Student: The target is a bacterial TIGR02450 family Trp-rich protein.

Target sequence: MNYLKTKWTSVEKINGWRHYEVRNVHKKNKKLELFSVCDRNNSIMVDLNEIKDKTKWIPGWKEIV

Starting antibody Fv, numbered sequentially along each chain: VH: QVQLQQPGAELVMPGASVKLSCKASGYTFDDHRDHWVKQRPGEGLEWIGEIFWIIGGRNDNQKFKGKATLTVDKSSSTAYMQLSSLTSEDSAVYYCARDASEYFQGGDFDYWGQGTSVTVSS VL: DIQMTQSPSSLSASLGGKVTITCKASQDLNYLVAWYQHKPGKGPRLLIHYLNKLHPGIPSRFSGSGSGRDYSFSISNLEPVDIATYYCLQTLIRDTFGAGTKLELK

A model of the two together, with the target as the first chain:
Amino acid sequence: MNYLKTKWTSVEKINGWRHYEVRNVHKKNKKLELFSVCDRNNSIMVDLNEIKDKTKWIPGWKEIV
Amino acid sequence: QVQLQQPGAELVMPGASVKLSCKASGYTFDDHRDHWVKQRPGEGLEWIGEIFWIIGGRNDNQKFKGKATLTVDKSSSTAYMQLSSLTSEDSAVYYCARDASEYFQGGDFDYWGQGTSVTVSS
Amino acid sequence: DIQMTQSPSSLSASLGGKVTITCKASQDLNYLVAWYQHKPGKGPRLLIHYLNKLHPGIPSRFSGSGSGRDYSFSISNLEPVDIATYYCLQTLIRDTFGAGTKLELK
């Protein structure tokens, strides 16, 4: 699966934000760099195993109730 | 069916501001961003910026900093771009567009409005 | 910001022929390039996205290729309906159009 430009929602807020987009893939380390859609200076590194964990990440940009 | 509805034309005075609308329908807005694109007569396409429906965040082309302000109003299903301090260089067709429907592979502009022709009178 | 250098600025080619348009980026795009057709009086039309994926309804005579910073777009078996201006777009960050290529038929 190609993760670049994929859209994600964090179940728990991370640095105050939930909505992220993958803008870099670090293939050697198997990590994704996700940027907050509202704060371009807010990036996080997420393991490929973590992004597949549906208890932590929802595909797409969704509202959390 | 996806639709992006823009007014056909706006005639405005130099030094004024204009607020262009893009009424969206037929899709789930939160999964998408709205883009704005400028084209002057006889010139190429120029990206102005993007805005995210889900929370209203923006990324702008630095060239348009201070010129263009993007907003969205989910209650009216409308994206807006305000152009300020108008000059003849702002006379152009302005398009709105959305990014692709696949939330795993966003980024391309798959649906476009028909464009609004802005004329700044002398 | 990512610079997109599109070449050539114009092309003249024969019916049934093939043309190739190139875009060079100032940094690696990881295949995040799209190609648009724009005709006067109409909004732009998406042809190809993510390097080489045809948008639904686009004929297979349109193609894309490339990697890293260097990307190409080709039209084979040219038809009169292909008279248009063509643009590349990088979609990695703060999207950037190439300057465009005007296609004319001889």
């Amino acid at each position: 699966m190609n993760y670049l430009k994929t859209k994600w929602t964090s179940v728990e807020k991370i640095n105050g934000w939930r909505h992220y987009e993958v803008r870099n893939v670090h293939k050697k380390n198997k990590k994704l760099e996700l940027f907050s859609v509202c704060d371009r200076n807010n990036s996080i590194m997420v393991d490929l195993n973590e992004i597949k964990d549906k208890t932590k990440w929802i595909p797409g940009w969704k509202e959390i109730v | 069916q996806v639709q992006l509805q823009q007014p056909g034309a706006e005639l405005v005075m130099p030094g004024a501001s204009v607020k262009l609308s893009c009424k969206a329908s037929g899709y789930t807005f939160d999964d998408h961003r709205d883009h704005w694109v400028k084209q002057r007569p006889g010139e190429g396409l120029e990206w102005i910026g993007e805005i995210f429906w889900i929370i209203g965040g923006r990324n702008d082309n630095q060239k348009f900093k201070g010129k263009a302000t993007l907003t969205v109003d989910k209650s009216s299903s409308t994206a807006y771009m305000q152009l300020s301090s108008l000059t003849s260089e702002d006379s152009a067709v302005y398009y709105c567009a959305r990014d692709a429907s696949e939330y795993f592979q966003g980024g391309d502009f798959d649906y476009w409005g028909q464009g609004t022709s802005v004329t700044v009178s002398s | 910001d990512i610079q997109m250098t599109q070449s050539p600025s114009s092309l003249s080619a024969s019916l049934g022929g093939k043309v190739t348009i190139t875009c060079k980026a100032s940094q690696d795009l990881n295949y995040l390039v799209a190609w648009y057709q724009h005709k006067p009086g109409k909004g732009p039309r998406l042809l190809i996205h993510y390097l080489n994926k045809l948008h639904p309804g686009i004929p297979s005579r349109f193609s894309g290729s490339g990697s890293g910073r260097d990307y190409s777009f080709s039209i084979s078996n040219l038809e009169p309906v292909d008279i248009a201006t063509y643009y590349c777009l990088q979609t990695l960050i703060r999207d950037t159009f190439g300057a465009g290529t005007k296609l004319e038929l001889k």

All structures and outcomes here are computed predictions, and none is a measurement.

What does light Y50P do? The tyrosine in CDR-L2 packs against target N2 and hydrogen-bonds to it.

Tutor: It brings a large predicted loss, and the variant cannot be placed on the target reliably. Proline lacks the tyrosine's reach and hydroxyl, and may also distort the loop.

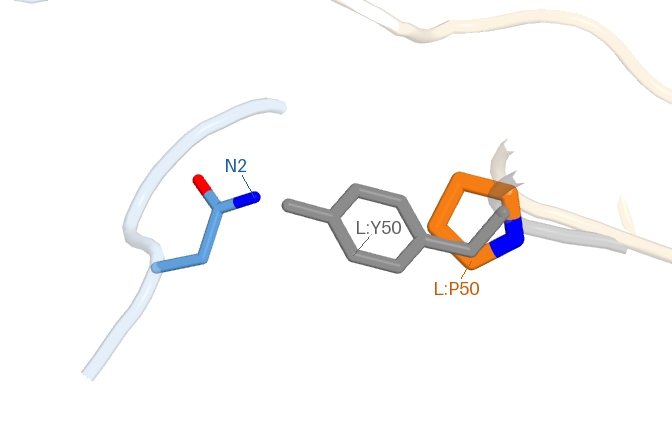
Light Y50P, laid onto the earlier pose near target N2, with the old side chain gray, the new one orange and target residues blue. Throughout, dashed lines are the polar contacts of just the one model drawn; a bond that most other predictions lack is treated as absent in the text.

Student: And heavy I54P, in CDR-H2, where isoleucine rests against target H19 and E63?

Tutor: This variant is predicted to bind far more weakly, again with no dependable pose. Proline's constrained backbone probably suits this turn poorly.

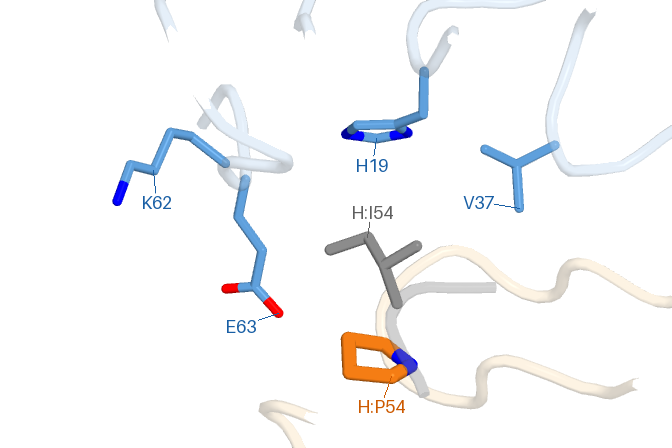
Heavy I54P beside target H19, V37, K62 and E63.

Student: What about heavy F104D with light L92Y? F104, in CDR-H3, packs against target M1, W8 and P59, while L92, in CDR-L3, only grazes target K5 and R23.

Tutor: Predicted binding is about the same, so neither is kept. The aspartate makes no lasting contact, and the tyrosine brushes target F35 and R40. The pose shifts, and new contacts elsewhere may offset the missing ring.

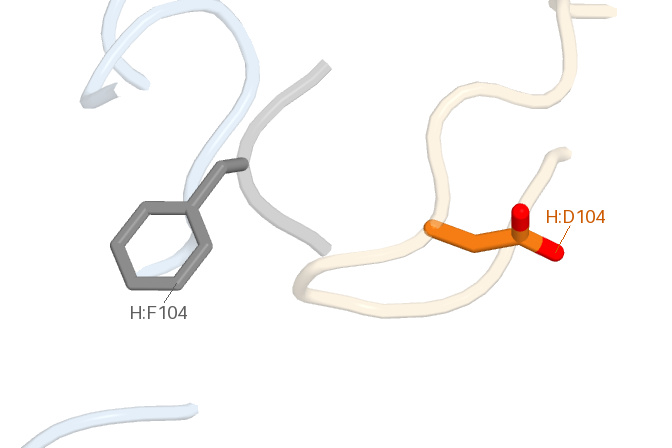
Heavy F104D, with the old binder laid onto the new pose.

Student: Heavy R33, in CDR-H1, forms a salt bridge with target E21 but sits near the positive target K5 and R23. How does R33W fare?

Tutor: The predicted loss is large, and no convincing pose emerges. Tryptophan removes the repulsion, but losing the salt bridge and fitting in a rigid double ring likely cost more.

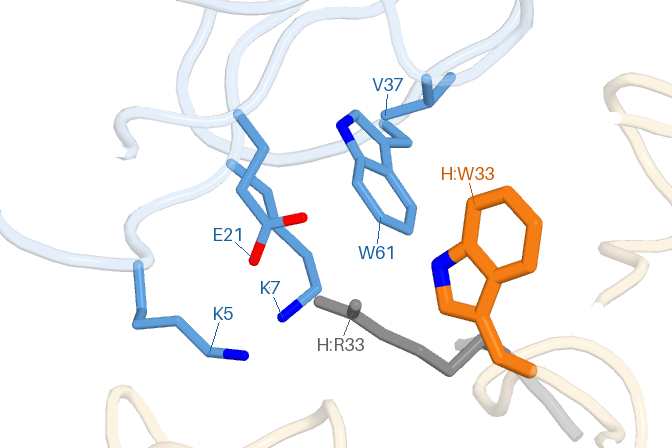
Heavy R33W among target K5, K7, E21, V37 and W61.

Student: What of heavy I54L with heavy G106V? I54 touches target H19 and E63, and G106, in CDR-H3, makes a backbone-to-backbone hydrogen bond with target K5.

Tutor: They give a large predicted gain, and this becomes the working design. Leucine keeps the isoleucine's partners. Valine keeps the backbone bond and adds packing against target K5, K7, E21 and W61, plausibly filling space that glycine leaves empty. Heavy D31 also moves its salt bridge from target K62 to K7. The two mutations arrive together, so their shares are unknown.

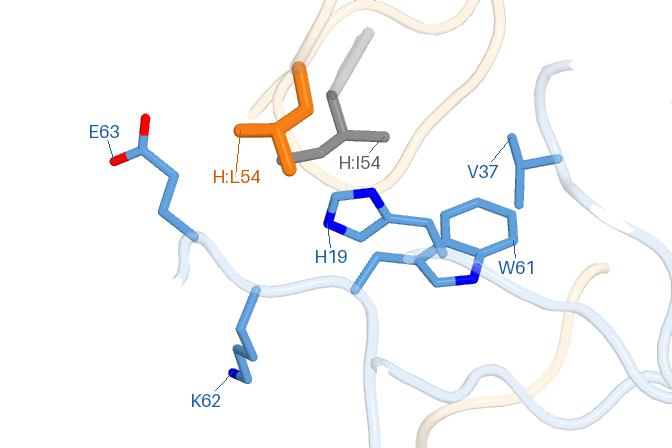
Heavy I54L near target H19, V37, W61, K62 and E63.

Student: Suppose we add heavy G107S and light L92P. G107 just skims target K5, and the backbone of L92 now hydrogen-bonds to target R23.

Tutor: The pair is predicted to bind much more weakly, with no trustworthy pose. Serine could crowd CDR-H3, or proline could reshape CDR-L3, but the effects cannot be separated.

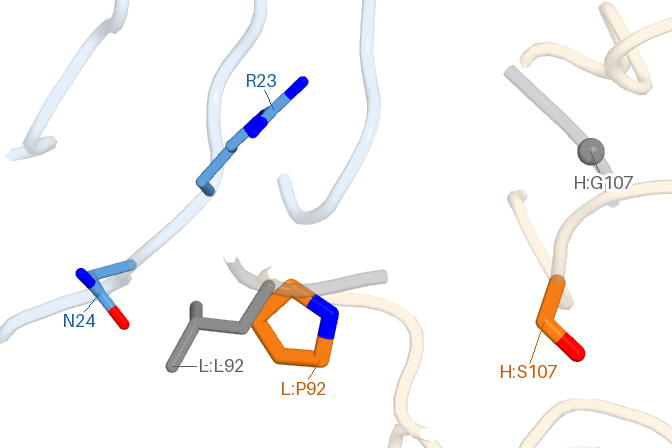
Light L92P and heavy G107S, with target R23 and N24.

Student: And heavy D31F with heavy N59T? D31 holds target K7 by a salt bridge and a backbone hydrogen bond. N59, in CDR-H2, bonds to the backbone of target V37 and R40, and packs against R40.

Tutor: A large predicted loss follows. Phenylalanine lies against target W61 and K62, and threonine still touches R40, but the polar bonds at both positions disappear. The added packing apparently cannot replace them.

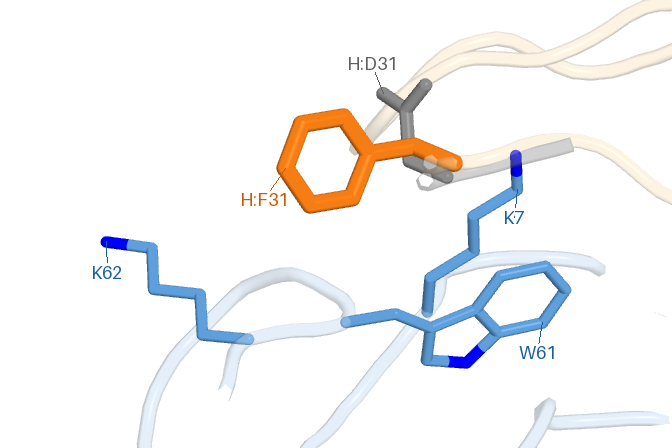
Heavy D31F beside target K7, W61 and K62.

Student: Heavy Q105, in CDR-H3, bonds to the backbone of target N2 and L4 and packs against K5 and T6. What does Q105R do?

Tutor: Predicted binding hardly moves, and the working design stays. Arginine makes the same hydrogen bonds and keeps the K5 contact, though not T6. Either long polar side chain seems adequate.

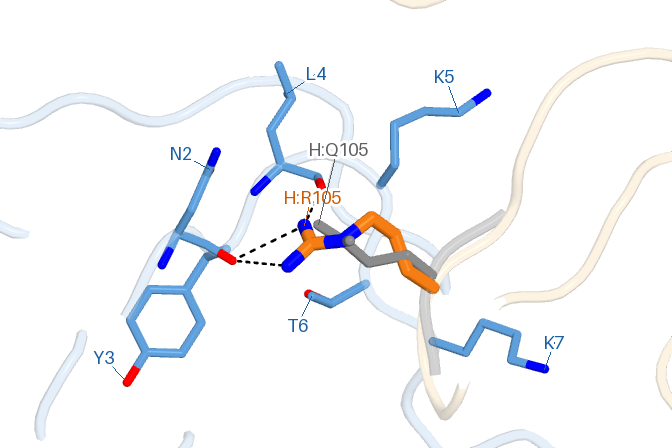
Heavy Q105R along target N2 through K7.

Student: What if heavy Q105R comes with light L92Y, changing the leucine whose backbone bonds to target R23?

Tutor: That is a predicted gain, and both mutations join the working design. Arginine behaves as before, while tyrosine packs against target R23 and N24 and hydrogen-bonds to N24. Since Q105R alone is neutral, the tyrosine is the likelier source, though it may need this setting: alongside heavy F104D it sits differently and the pair gains nothing.

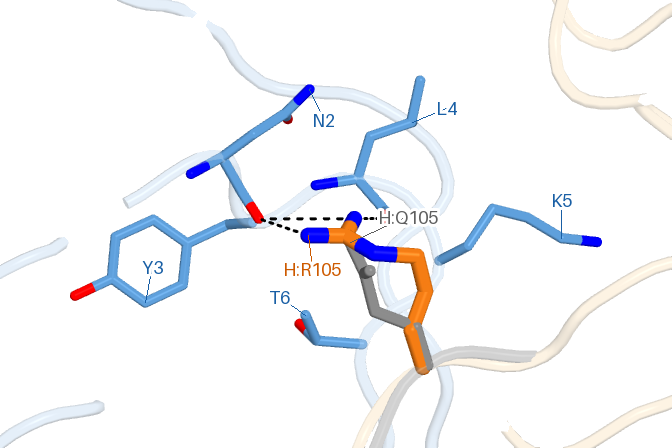
Heavy Q105R next to target N2 through T6.

Student: Its neighbor, light I93, has only glancing contact with target R23 and R40. How about I93N?

Tutor: The variant is predicted to bind more tightly and becomes the working design. Asparagine is just as peripheral. Heavy I55 gains packing against target H19, while light D95 loses a salt bridge with target R40, so the contacts offer no clear explanation.

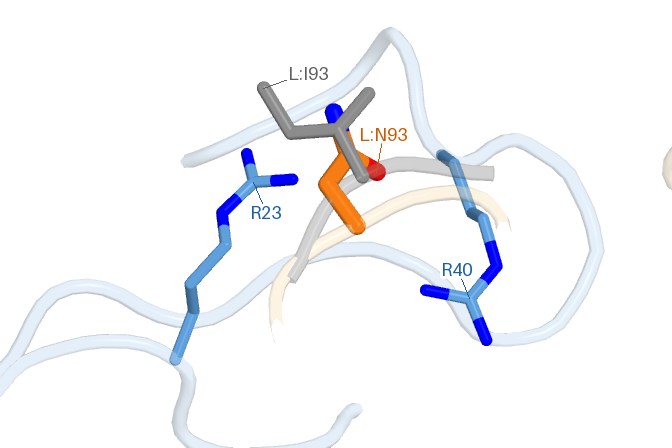
Light I93N near target R23 and R40.

Student: Heavy D110, in CDR-H3, has no consistent contact with the target. What happens with D110Y?

Tutor: There is a large predicted loss. Tyrosine makes no steady contact either, yet heavy R33 loses its bridge to target E21, and heavy F52 and L54 leave target H19. The aspartate may support the loop's shape from behind.

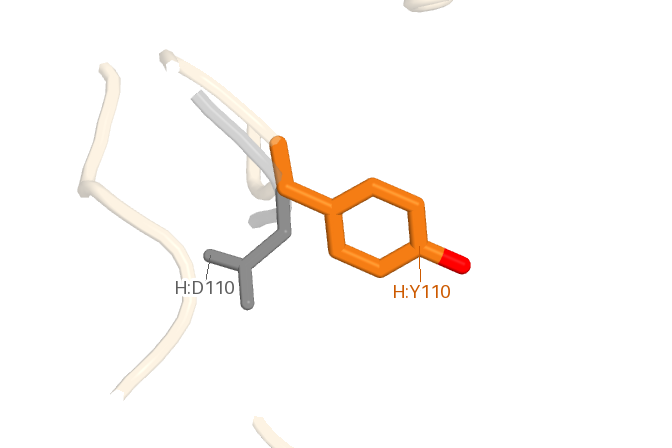
Heavy D110Y, with no target residue close enough to draw.

Student: And heavy R58T, where the CDR-H2 arginine grazes target C38?

Tutor: Predicted binding is essentially unchanged, so it is not adopted. Threonine grazes C38 too, suggesting that this side chain contributes little.

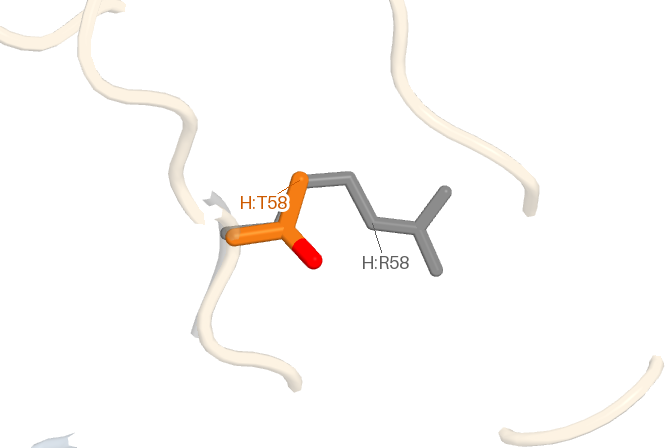
Heavy R58T, with no target residue in drawing range.

Student: What about heavy R33Y with heavy Y103P? R33 bridges to target E21, packs against W61 and lies near the like-charged R40. Y103, in CDR-H3, now has no stable contact.

Tutor: Together they are predicted to bind more weakly. The new tyrosine packs against target V37 and W61 and bonds to V37's backbone, while proline brushes target K7 and G60. As with R33W, E21 loses its positive partner, a likely cost, though proline may share the blame.

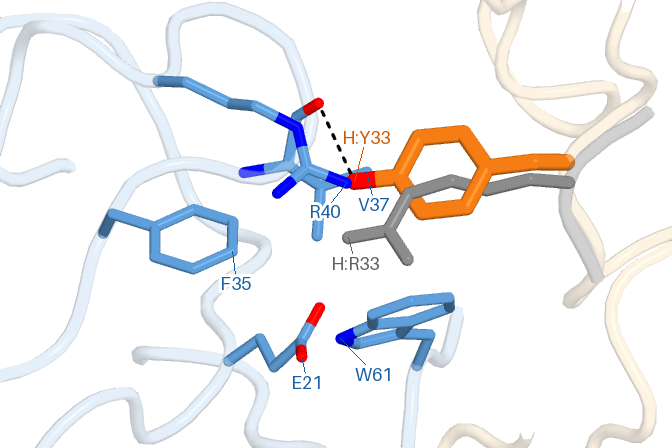
Heavy R33Y among target E21, F35, V37, R40 and W61.

Student: Take heavy D31G with light L32I. D31 grips target K7 and also touches W61, and L32, in CDR-L1, packs against target L4 and K5.

Tutor: The result is a predicted loss. Isoleucine keeps both contacts, but glycine retains only the backbone bond to K7. The missing salt bridge is a plausible cause, as in the D31F variant, though neither isolates it.

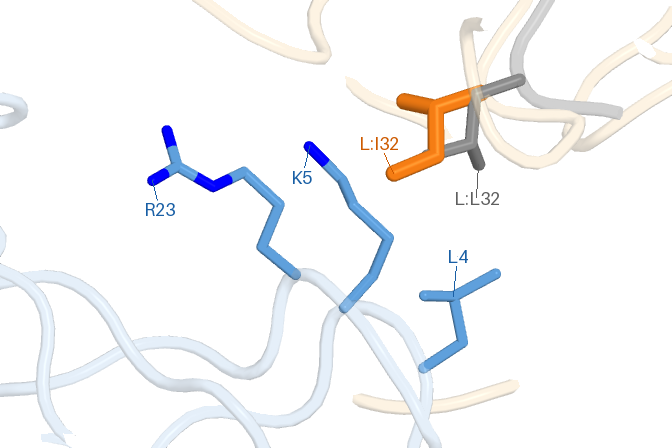
Light L32I beside target L4, K5 and R23.

Student: Light R94, in CDR-L3, packs against target R40 and hydrogen-bonds to N41. What does R94L change?

Tutor: Predicted binding stays level, and arginine is retained. Leucine loses the N41 bond but still packs against R40 and bonds to it through the backbone, so the charge looks dispensable.

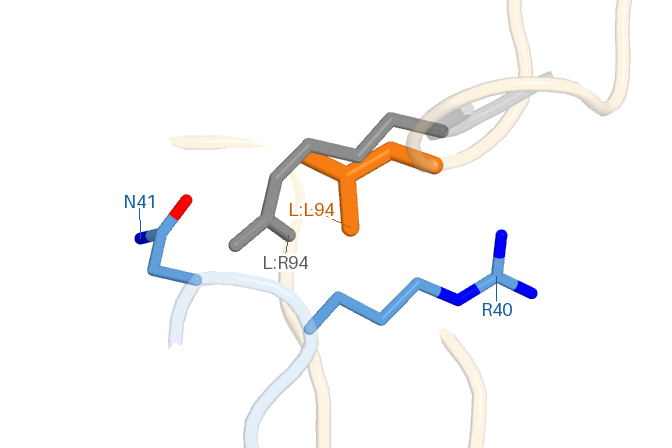
Light R94L with target R40 and N41.

Student: And heavy N59D with light Y50F? N59 bonds to the backbone of target V37 and R40, and Y50 now leans on target K5.

Tutor: This variant is predicted to bind more weakly. Phenylalanine preserves the K5 packing. Aspartate still touches R40 but loses both hydrogen bonds, probably because it cannot donate to backbone carbonyls as asparagine can. The lost tyrosine hydroxyl could also matter.

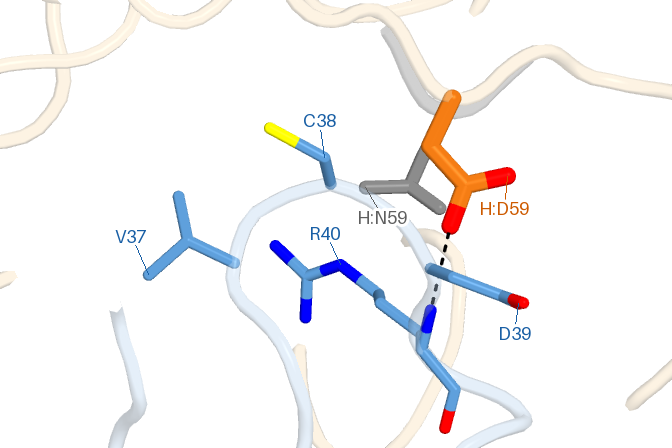
Heavy N59D near target V37, C38, D39 and R40.

Student: How about heavy G57V with light L32W? G57, in CDR-H2, skims target C38, and L32 sits against target L4 and K5.

Tutor: They produce a large predicted loss. Valine packs against target W17 and C38, and tryptophan trades L4 for R23, bonding to its backbone. Meanwhile heavy N59 loses both hydrogen bonds and heavy I55 leaves target H19. Extra bulk at one or both sites seems to displace better contacts.

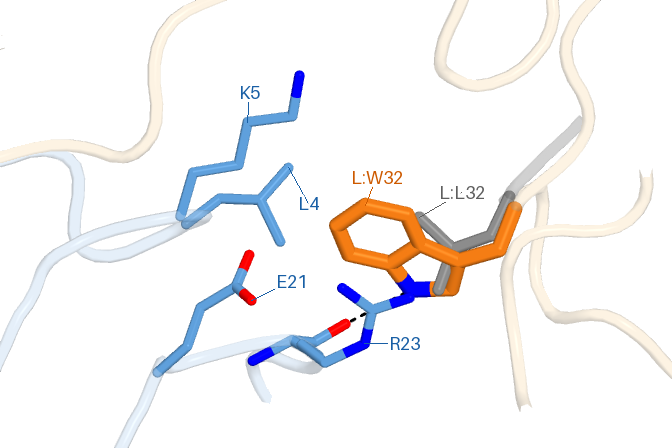
Light L32W near target L4, K5, E21 and R23, with the old binder laid onto the new pose.

Student: And heavy R58H, replacing the arginine that brushes target C38?

Tutor: There is no real predicted change, and it is left out. Histidine makes the same faint contact, again suggesting a tolerant position.

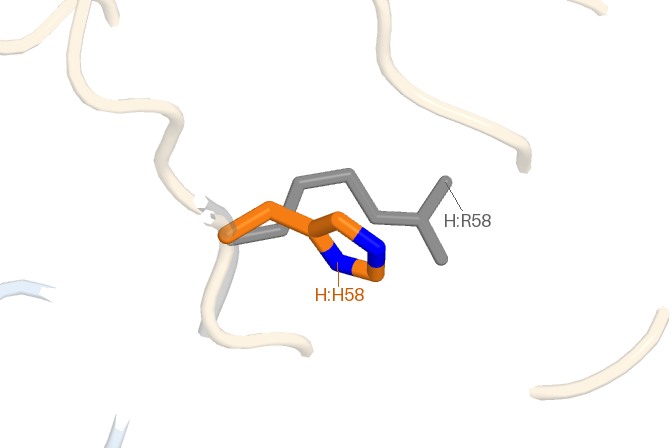
Heavy R58H, with no target residue near enough to show.

Student: Which design is best overall?

Tutor: The one carrying heavy I54L, Q105R and G106V with light L92Y and I93N. It is predicted to bind far more tightly than the start, with a confidently modelled interface.

Its sequence is: VH: QVQLQQPGAELVMPGASVKLSCKASGYTFDDHRDHWVKQRPGEGLEWIGEIFWLIGGRNDNQKFKGKATLTVDKSSSTAYMQLSSLTSEDSAVYYCARDASEYFRVGDFDYWGQGTSVTVSS VL: DIQMTQSPSSLSASLGGKVTITCKASQDLNYLVAWYQHKPGKGPRLLIHYLNKLHPGIPSRFSGSGSGRDYSFSISNLEPVDIATYYCLQTYNRDTFGAGTKLELK

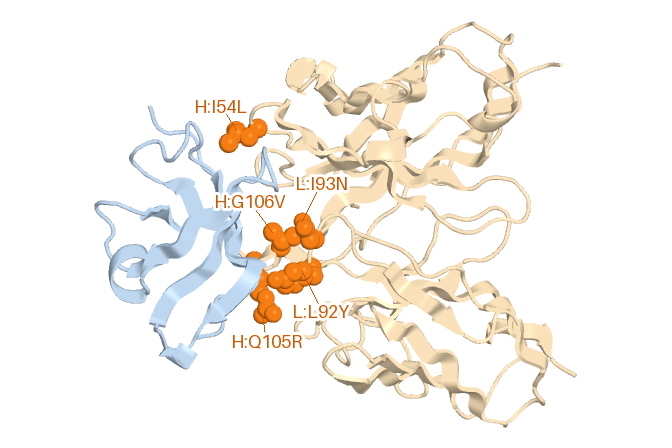
The final complex, with the target pale blue, the binder pale orange and side chains that differ from the start as orange spheres.

Student: So what does this target want from a binder?

Tutor: The predictions favor a CDR-H3 that pairs backbone to backbone with target K5 and K7, with a compact hydrophobic side chain at heavy 106 and a long polar one at heavy 105. They favor complementary charges: aspartate at heavy 31 for target K7, and arginine at heavy 33 for target E21.

Hydrophobic heavy F52, L54 and I55 cover the patch around target W17, H19, V37 and W61, and heavy N59 supplies hydrogen bonds to the target backbone. On the light chain, the favored set is leucine at 32 and tyrosine at 50 against target K5, tyrosine at 92 against target R23 and N24, and asparagine at 93. Heavy 58 and light 94 tolerate the changes tried.

The predictions argue against proline in these loops, trading polar anchors for aromatic rings, adding bulk at heavy 57 and light 32 together, and replacing heavy D110 with tyrosine, even though it lies away from the target.